# Shaping a nanobody against a Bacillota ATPase

The target is an ATPase from Bacillota, possibly just one domain of it.

Target sequence: MNNRNETRYFQVALTTLDENVLARELRPLKEIRDSYPKYLLTMDTFNKDANYDGIQKKNILDWLLEKD

Starting nanobody: EVQLVESGGGLVQPGGSLRLSCAASGRTDSLAIMAWFRQAPGQEREFVAGINLGGDKTLYADSVRGRFTNSRDNSKNTLYLQMNSLRAEDTAVYYCAALPRQATAKSPVRGVFGYWGQGTLVTVSS

A model of the two together, with the target as the first chain:
């Protein structure tokens, strides 16, 4: 069965230190109006694990090392 | 569109070294990360190493840290994986993958990597 995996949406940002960059990176995810999980993947550790109105920030390495 | 082509796989003795290459072509300026994954028989594909396109951030799975080095040649859009001190457990098909900077798509866990090569086999055996 090739559809066991849950639907998830991702936006990738190198950093979120700049508020304008953060807003731009969040916009595509905010435009999705379903309840599936939405993640902002970053390479920085600034505000680790922050949540922006249900969009969960994740460090890319932490995410890639999680087991399925 | 981006195309990824791996090369450099082969048979190597334990303790040996091998360098994998991944040539990227197409719209490579739209990528955020290039990475290596590997898949051993009967196992799920696992992350090995990644690097951002600026080249100043590298990511390694703990199992390969200190033995593998990820690097890239920006003039050739080529990602390299230098594998040293190889062990039998490193035997796998190695895949090059690329993560778009803005990729909002439905995916399994590894599916955010929108581009994949076809793989190159590395066998570590006496």

The target site includes a strand from E6 to A13, its flanking loops, M43, the tail around D68, and helical residues such as E25, P28, I60, W63 and L64. Numbering is sequential along each chain, with no antibody scheme.

All structures and effects of edits are computed predictions, not measurements. Each round edits the parent, the best design so far, and only edits described as kept carry forward.

## The binding loops and the target strand

What follows from L to E at position 59 in CDR2, with A to K at 103 and F to L at 113 in CDR3? The parent has no reliable placement on the target. Predicted binding is about unchanged, and the placement stays uncertain.

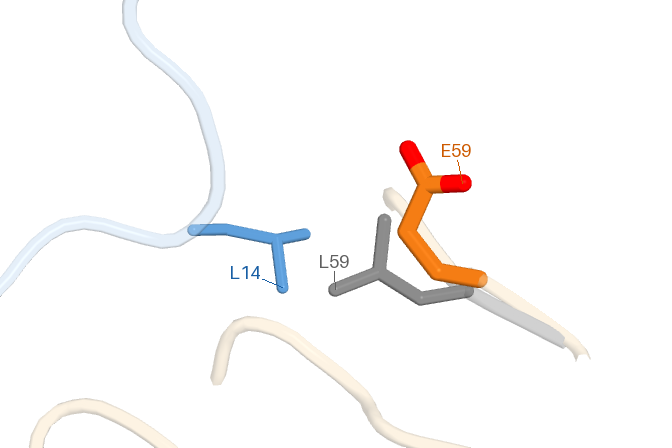
L to E at 59 near target L14, with the old binder overlaid on the new pose (old side chain gray, new orange, target blue). Only one of the repeated predictions is pictured each time, with dashes for its possible hydrogen bonds; the description keeps to bonds found in a majority of the models.

What about A to V at position 105 with F to L at 113, whose starting contacts are likewise unknown? Predicted binding is stronger, and both edits are kept. The binder now has a defined pose: V105 forms a backbone hydrogen bond with target R8, and both new side chains rest against target F10. Covering that aromatic ring probably helps seat CDR3.

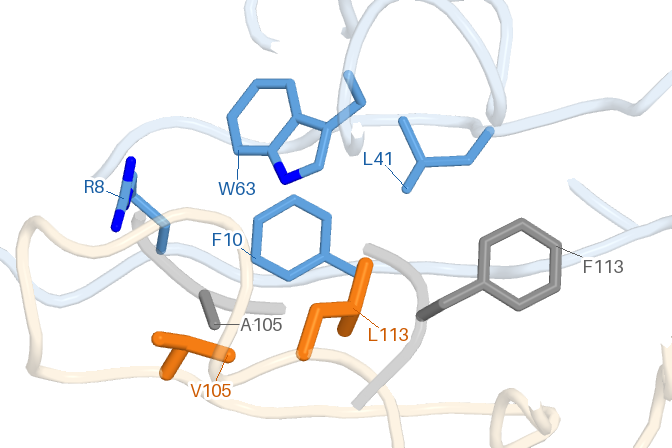
A to V at 105 and F to L at 113, overlaid near target R8, F10 and W63.

How do A to I at position 103 and R to F at 110 fare? A103 pairs backbones with target F10, while R110 touches target W63 and E66 and forms a salt bridge with D68. The predicted effect is neutral. I103 adds contact with target V12, and F110 retains only W63, so the edits may offset each other.

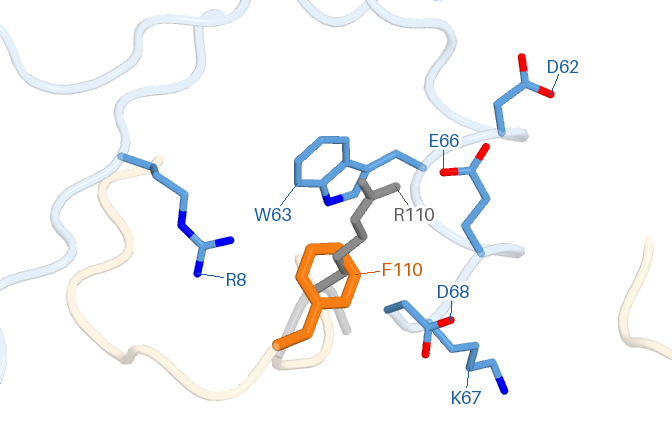
R to F at 110 near target W63, E66 and D68.

What comes of P to R at position 100 and Q to L at 102? P100 grazes target V12, and Q102 hydrogen-bonds to target Q11. The result is a predicted loss. Both replacements only skim the target, and binder S107 loses its bond to target R8. Giving up hydrogen bonds without gaining packing is a plausible cause.

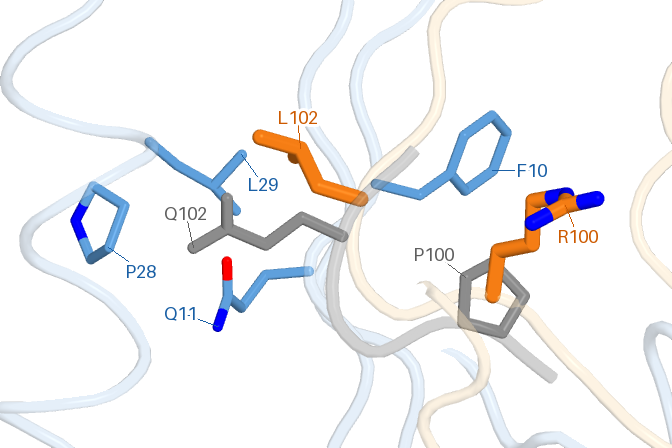
P to R at 100 and Q to L at 102 near target F10, Q11 and L29.

## Around target V12, L14 and M43

What happens with I to P at position 33, N to L at 52 and L to R at 99? I33, in CDR1, lies along target V12 to L14, N52 meets L14, and L99 contacts V12, I60 and L64. Predicted binding is much weaker, with no dependable pose. Proline may distort CDR1, and arginine may bring charge into a nonpolar patch.

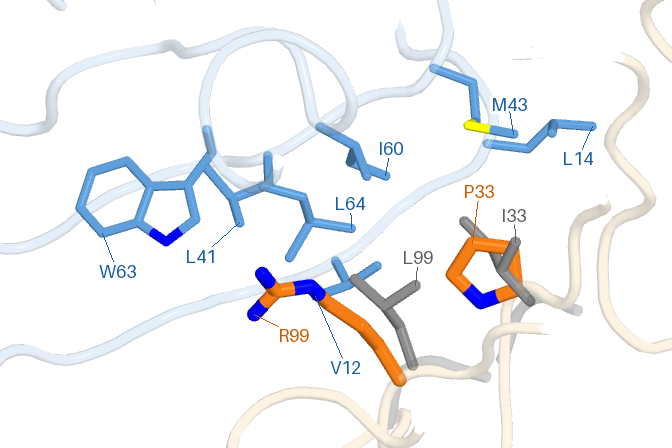
I to P at 33 and L to R at 99, overlaid on the parent's pose near target V12, I60 and L64.

And L to G at position 59 with R to L at 101? L59 touches target L14 and M43, while R101 pairs backbones with target V12 and makes a salt bridge to E25. A large predicted loss follows, and the binder cannot be placed reliably. Removing both nonpolar packing and a charge pair could explain it.

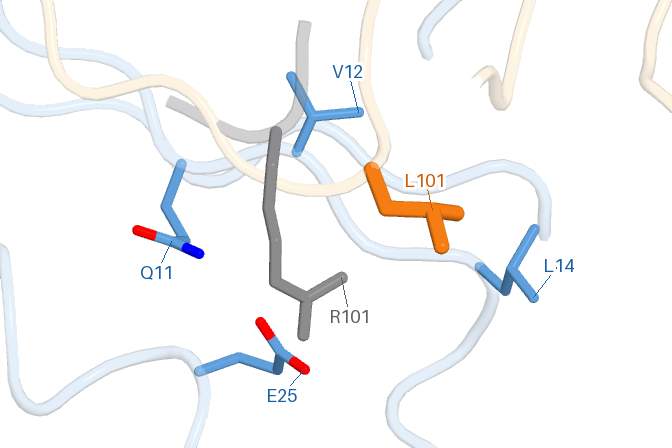
R to L at 101 near target V12 and E25.

What do N to V at position 52 and P to R at 108 bring? N52 sits against target L14, and P108 brushes target E6 and R8. The predicted effect is positive, and both are kept. The pose shifts: V52 meets target M43 and I60, R108 lies against R4 and E6, and binder framework residues F37 and F47 reach target L64. A better fit to the nonpolar helix face seems likely.

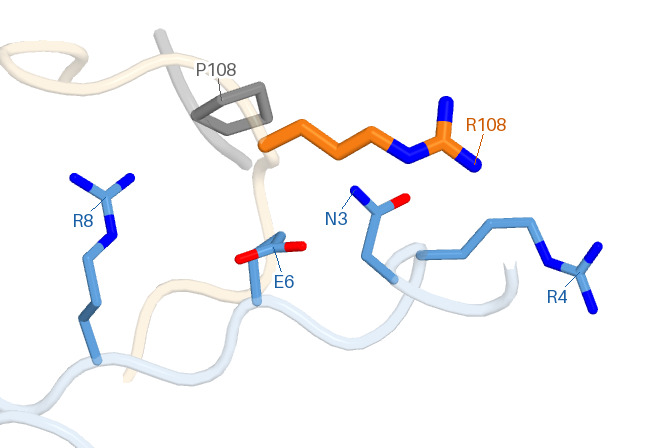
P to R at 108 near target R4, E6 and R8.

## CDR3 between strand and helix

How does the new parent take R to K at position 101, K to G at 106 and V to A at 109? R101 bonds to target V12, K106 touches T7, and V109 has a backbone hydrogen bond to R8. Predicted binding is far weaker. K101 preserves the backbone pairing, but G106 and A109 hardly reach the target. Glycine's flexibility may loosen the loop.

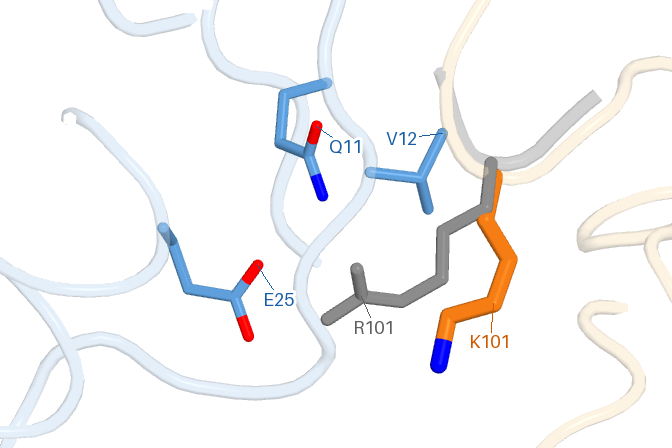
R to K at 101 near target V12 and E25.

What of A to E at position 103 and L to F at 113? A103 pairs with target F10, and L113 rests on target L64. The predicted effect is strongly negative. F113 still meets L64, but binder F37 no longer does, and E103 has no lasting contact. A carboxylate may be unwelcome beside target F10, or the larger ring may crowd its neighbours.

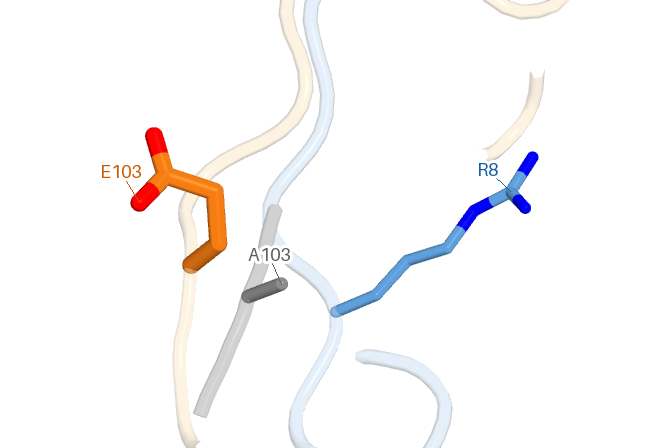
A to E at 103, overlaid near target R8.

Where do Q to L at position 102 and T to R at 104 lead? The old residues touch target Q11 and Y9, respectively. Predicted binding holds level. L102 moves to target P28, and R104 spans T7 and Y9, suggesting room for varied side chains on this face of the strand.

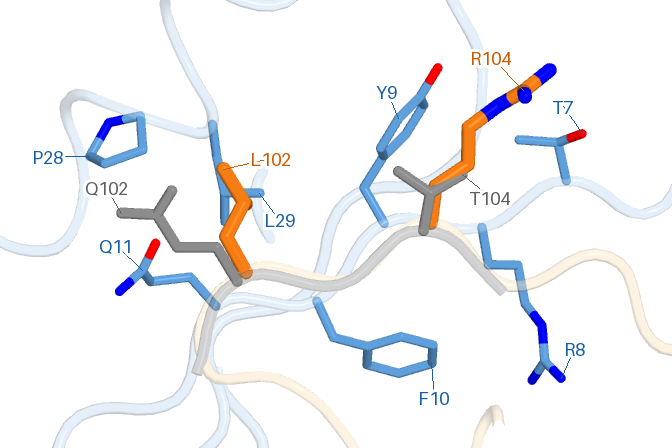
Q to L at 102 and T to R at 104 near target T7, Y9 and P28.

What results from T to P at position 104 and G to D at 111? T104 contacts target Y9, while G111 skims R8, W63 and L64. The predicted loss is large. P104 still touches Y9, D111 finds no stable partner, and binder L99 leaves target F10. Proline lacks a backbone NH and may strain the paired strand, though aspartate could also contribute.

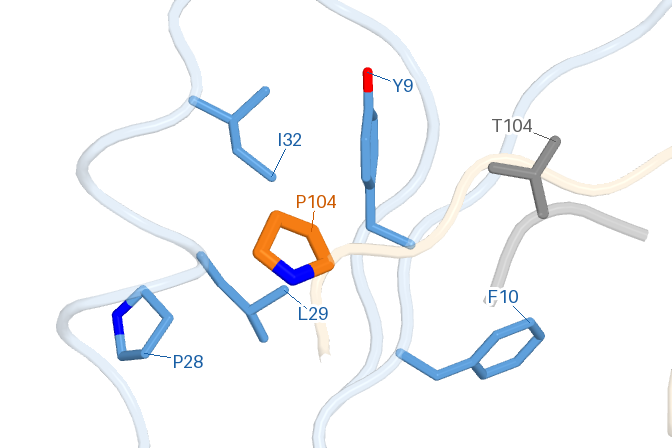
T to P at 104, overlaid near target Y9 and F10.

How about V to E at position 105 with L to F at 113? V105 covers target F10, and L113 touches L64. Predicted binding becomes much weaker. E105 retains its backbone bond and adds a salt bridge to target R8, but leaves F10, as does binder L99. F113 touches target W63 and L64, while binder F37 again loses L64. The charge pair apparently cannot repay the disturbed packing.

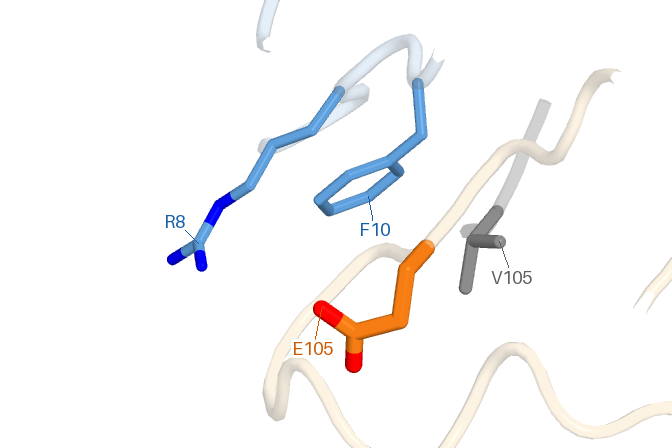
V to E at 105 near target R8 and F10.

What if the edits are R to L at position 101 and T to E at 104? R101 pairs with target V12, and T104 lies against Y9. The predicted effect is sharply negative. No trustworthy pose remains to explain it, though both variants carrying L101 share this fate.

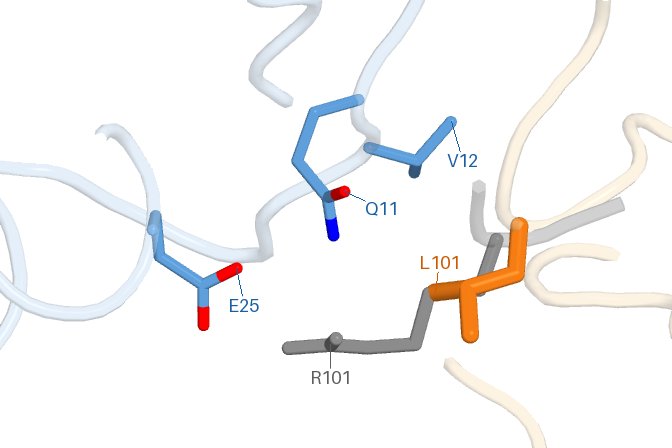
R to L at 101 near target Q11, V12 and E25.

How do R to K at position 101 and V to G at 105 compare? The old residues pair with target V12 and R8, and V105 also covers F10. Predicted binding is weaker. Both pairings survive, and K101 forms a salt bridge with target E25, but G105 has no side chain to offer F10. That gap is the likelier cause.

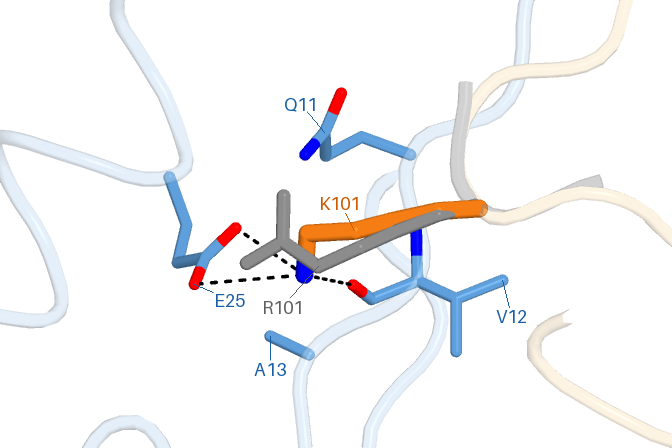
R to K at 101 near target V12, A13 and E25.

What follows Q to L at position 102, V to G at 105 and V to A at 109? Their present partners include target Q11, F10 and R8, respectively. There is a large predicted loss. L102 stays on Q11, but G105 gives up F10 and A109 disengages. As in the previous round, binder L99 and L113 lose target F10 and L64, suggesting that V105 supports a wider nonpolar cluster.

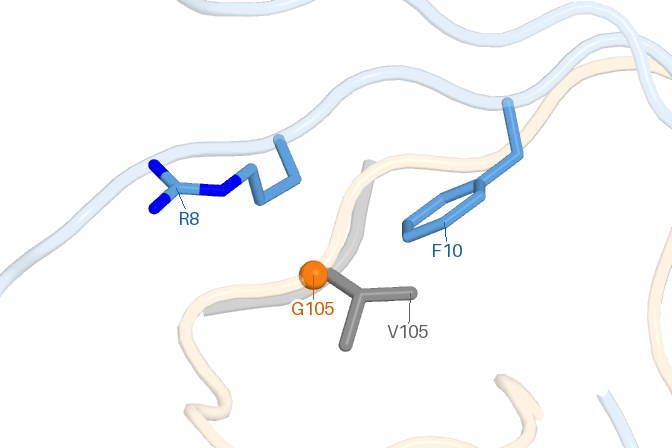
V to G at 105 near target R8 and F10.

## CDR2 and the surroundings of target R8

What is the effect of K to V at position 57 and G to E at 111? K57 leans on target M43, and G111 lightly touches R8, W63 and L64. The pair brings a predicted gain and is kept. V57 only grazes target L14 and M43, while E111 gains a backbone hydrogen bond to R8 that may steady the loop.

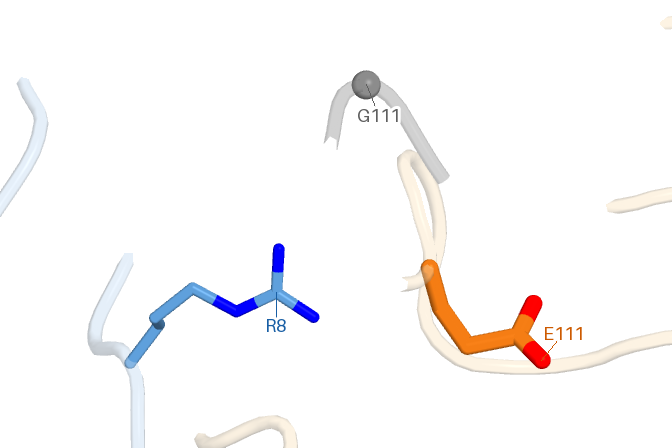
G to E at 111, overlaid near target R8.

And V to Q at position 105 with E to V at 111? Both old residues bond to target R8, and V105 also contacts F10. Predicted binding is far weaker. Q105 holds the backbone pairing without touching F10, V111 merely brushes R8, and binder F47 leaves target L64 and L65. Lost packing and the lost bond probably both matter.

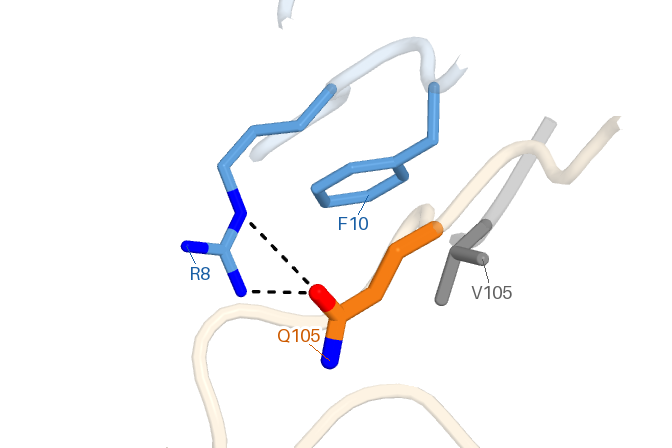
V to Q at 105 near target R8 and F10.

What do G to E at position 54, T to R at 104 and V to A at 109 produce? G54 and V109 just reach target L14 and E6, and T104 touches Y9. Predicted binding is stronger, and all three are kept. E54 lies against target L14 and hydrogen-bonds to its backbone, R104 spans T7 and Y9, and A109 has a backbone bond to R8. Since R104 and A109 appear earlier without a gain, E54 may matter most, but no variant isolates it.

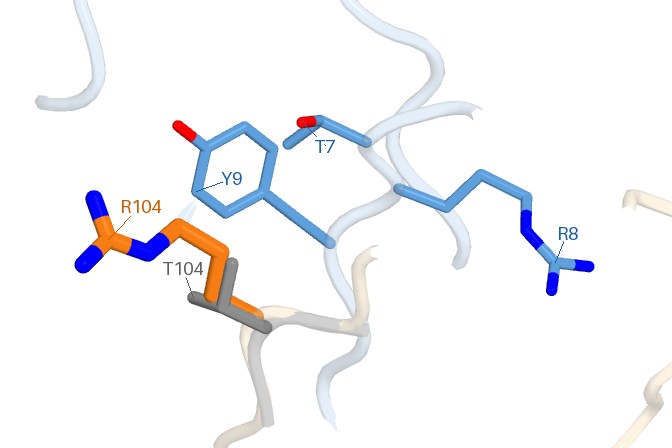
T to R at 104 near target T7 and Y9.

What comes of E to D at position 111 and V to P at 112? E111 bonds to target R8, while V112 rests on W63 and has a backbone hydrogen bond to it. The predicted effect is strongly negative. Neither replacement holds a steady contact, perhaps because proline's ring reshapes the backbone that makes both bonds.

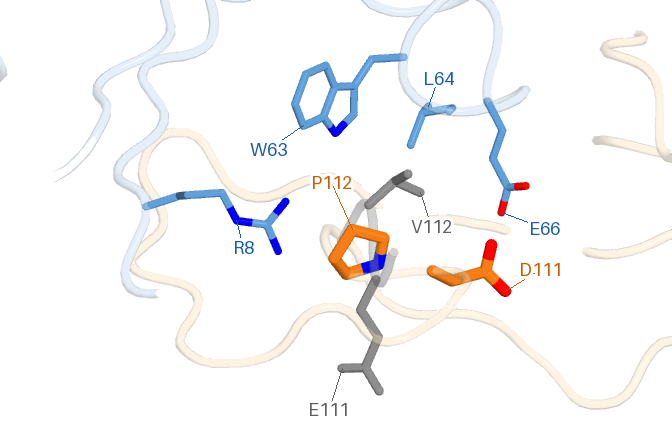
E to D at 111 and V to P at 112 near target R8 and W63.

## The whole interface

The best design carries V52, E54, V57, R104, V105, R108, A109, E111 and L113. Its modelled interface is well defined, and predicted binding is far stronger than at the start.

Its sequence: EVQLVESGGGLVQPGGSLRLSCAASGRTDSLAIMAWFRQAPGQEREFVAGIVLEGDVTLYADSVRGRFTNSRDNSKNTLYLQMNSLRAEDTAVYYCAALPRQARVKSRAREVLGYWGQGTLVTVSS

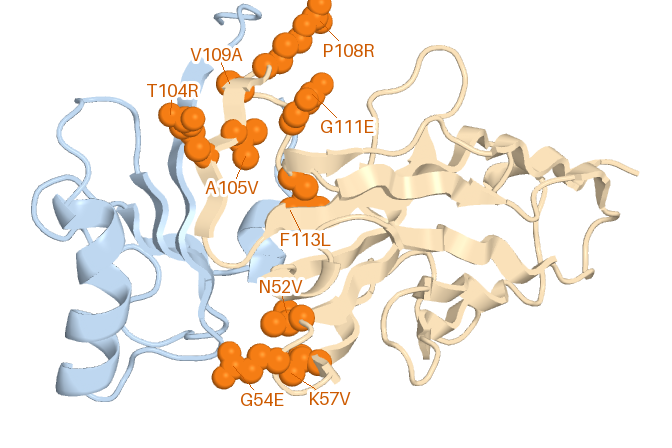
The final complex, with the target pale blue, the binder pale orange and side chains that differ from the start as orange spheres.

The predictions favor a CDR3 that runs alongside the target strand, with binder positions 101, 103, 105 and 107 pairing backbones with target V12, F10, R8 and E6. They favor nonpolar cover for target F10 from binder L99, A103 and V105, and for target I60 and L64 from binder I33, F37, F47, V52 and L113. Long polar side chains suit the rim: binder R101 and R110 by target E25 and D68, R104 over Y9, and E54 by L14. Binder E111 and V112 add backbone bonds to target R8 and W63.

Because edits come in groups, the cautions are inferences. The predictions favor avoiding glycine or polar residues at 105, charge at 99 or 103, leucine at 101, aspartate at 111, phenylalanine at 113, and proline at 33, 104 or 112.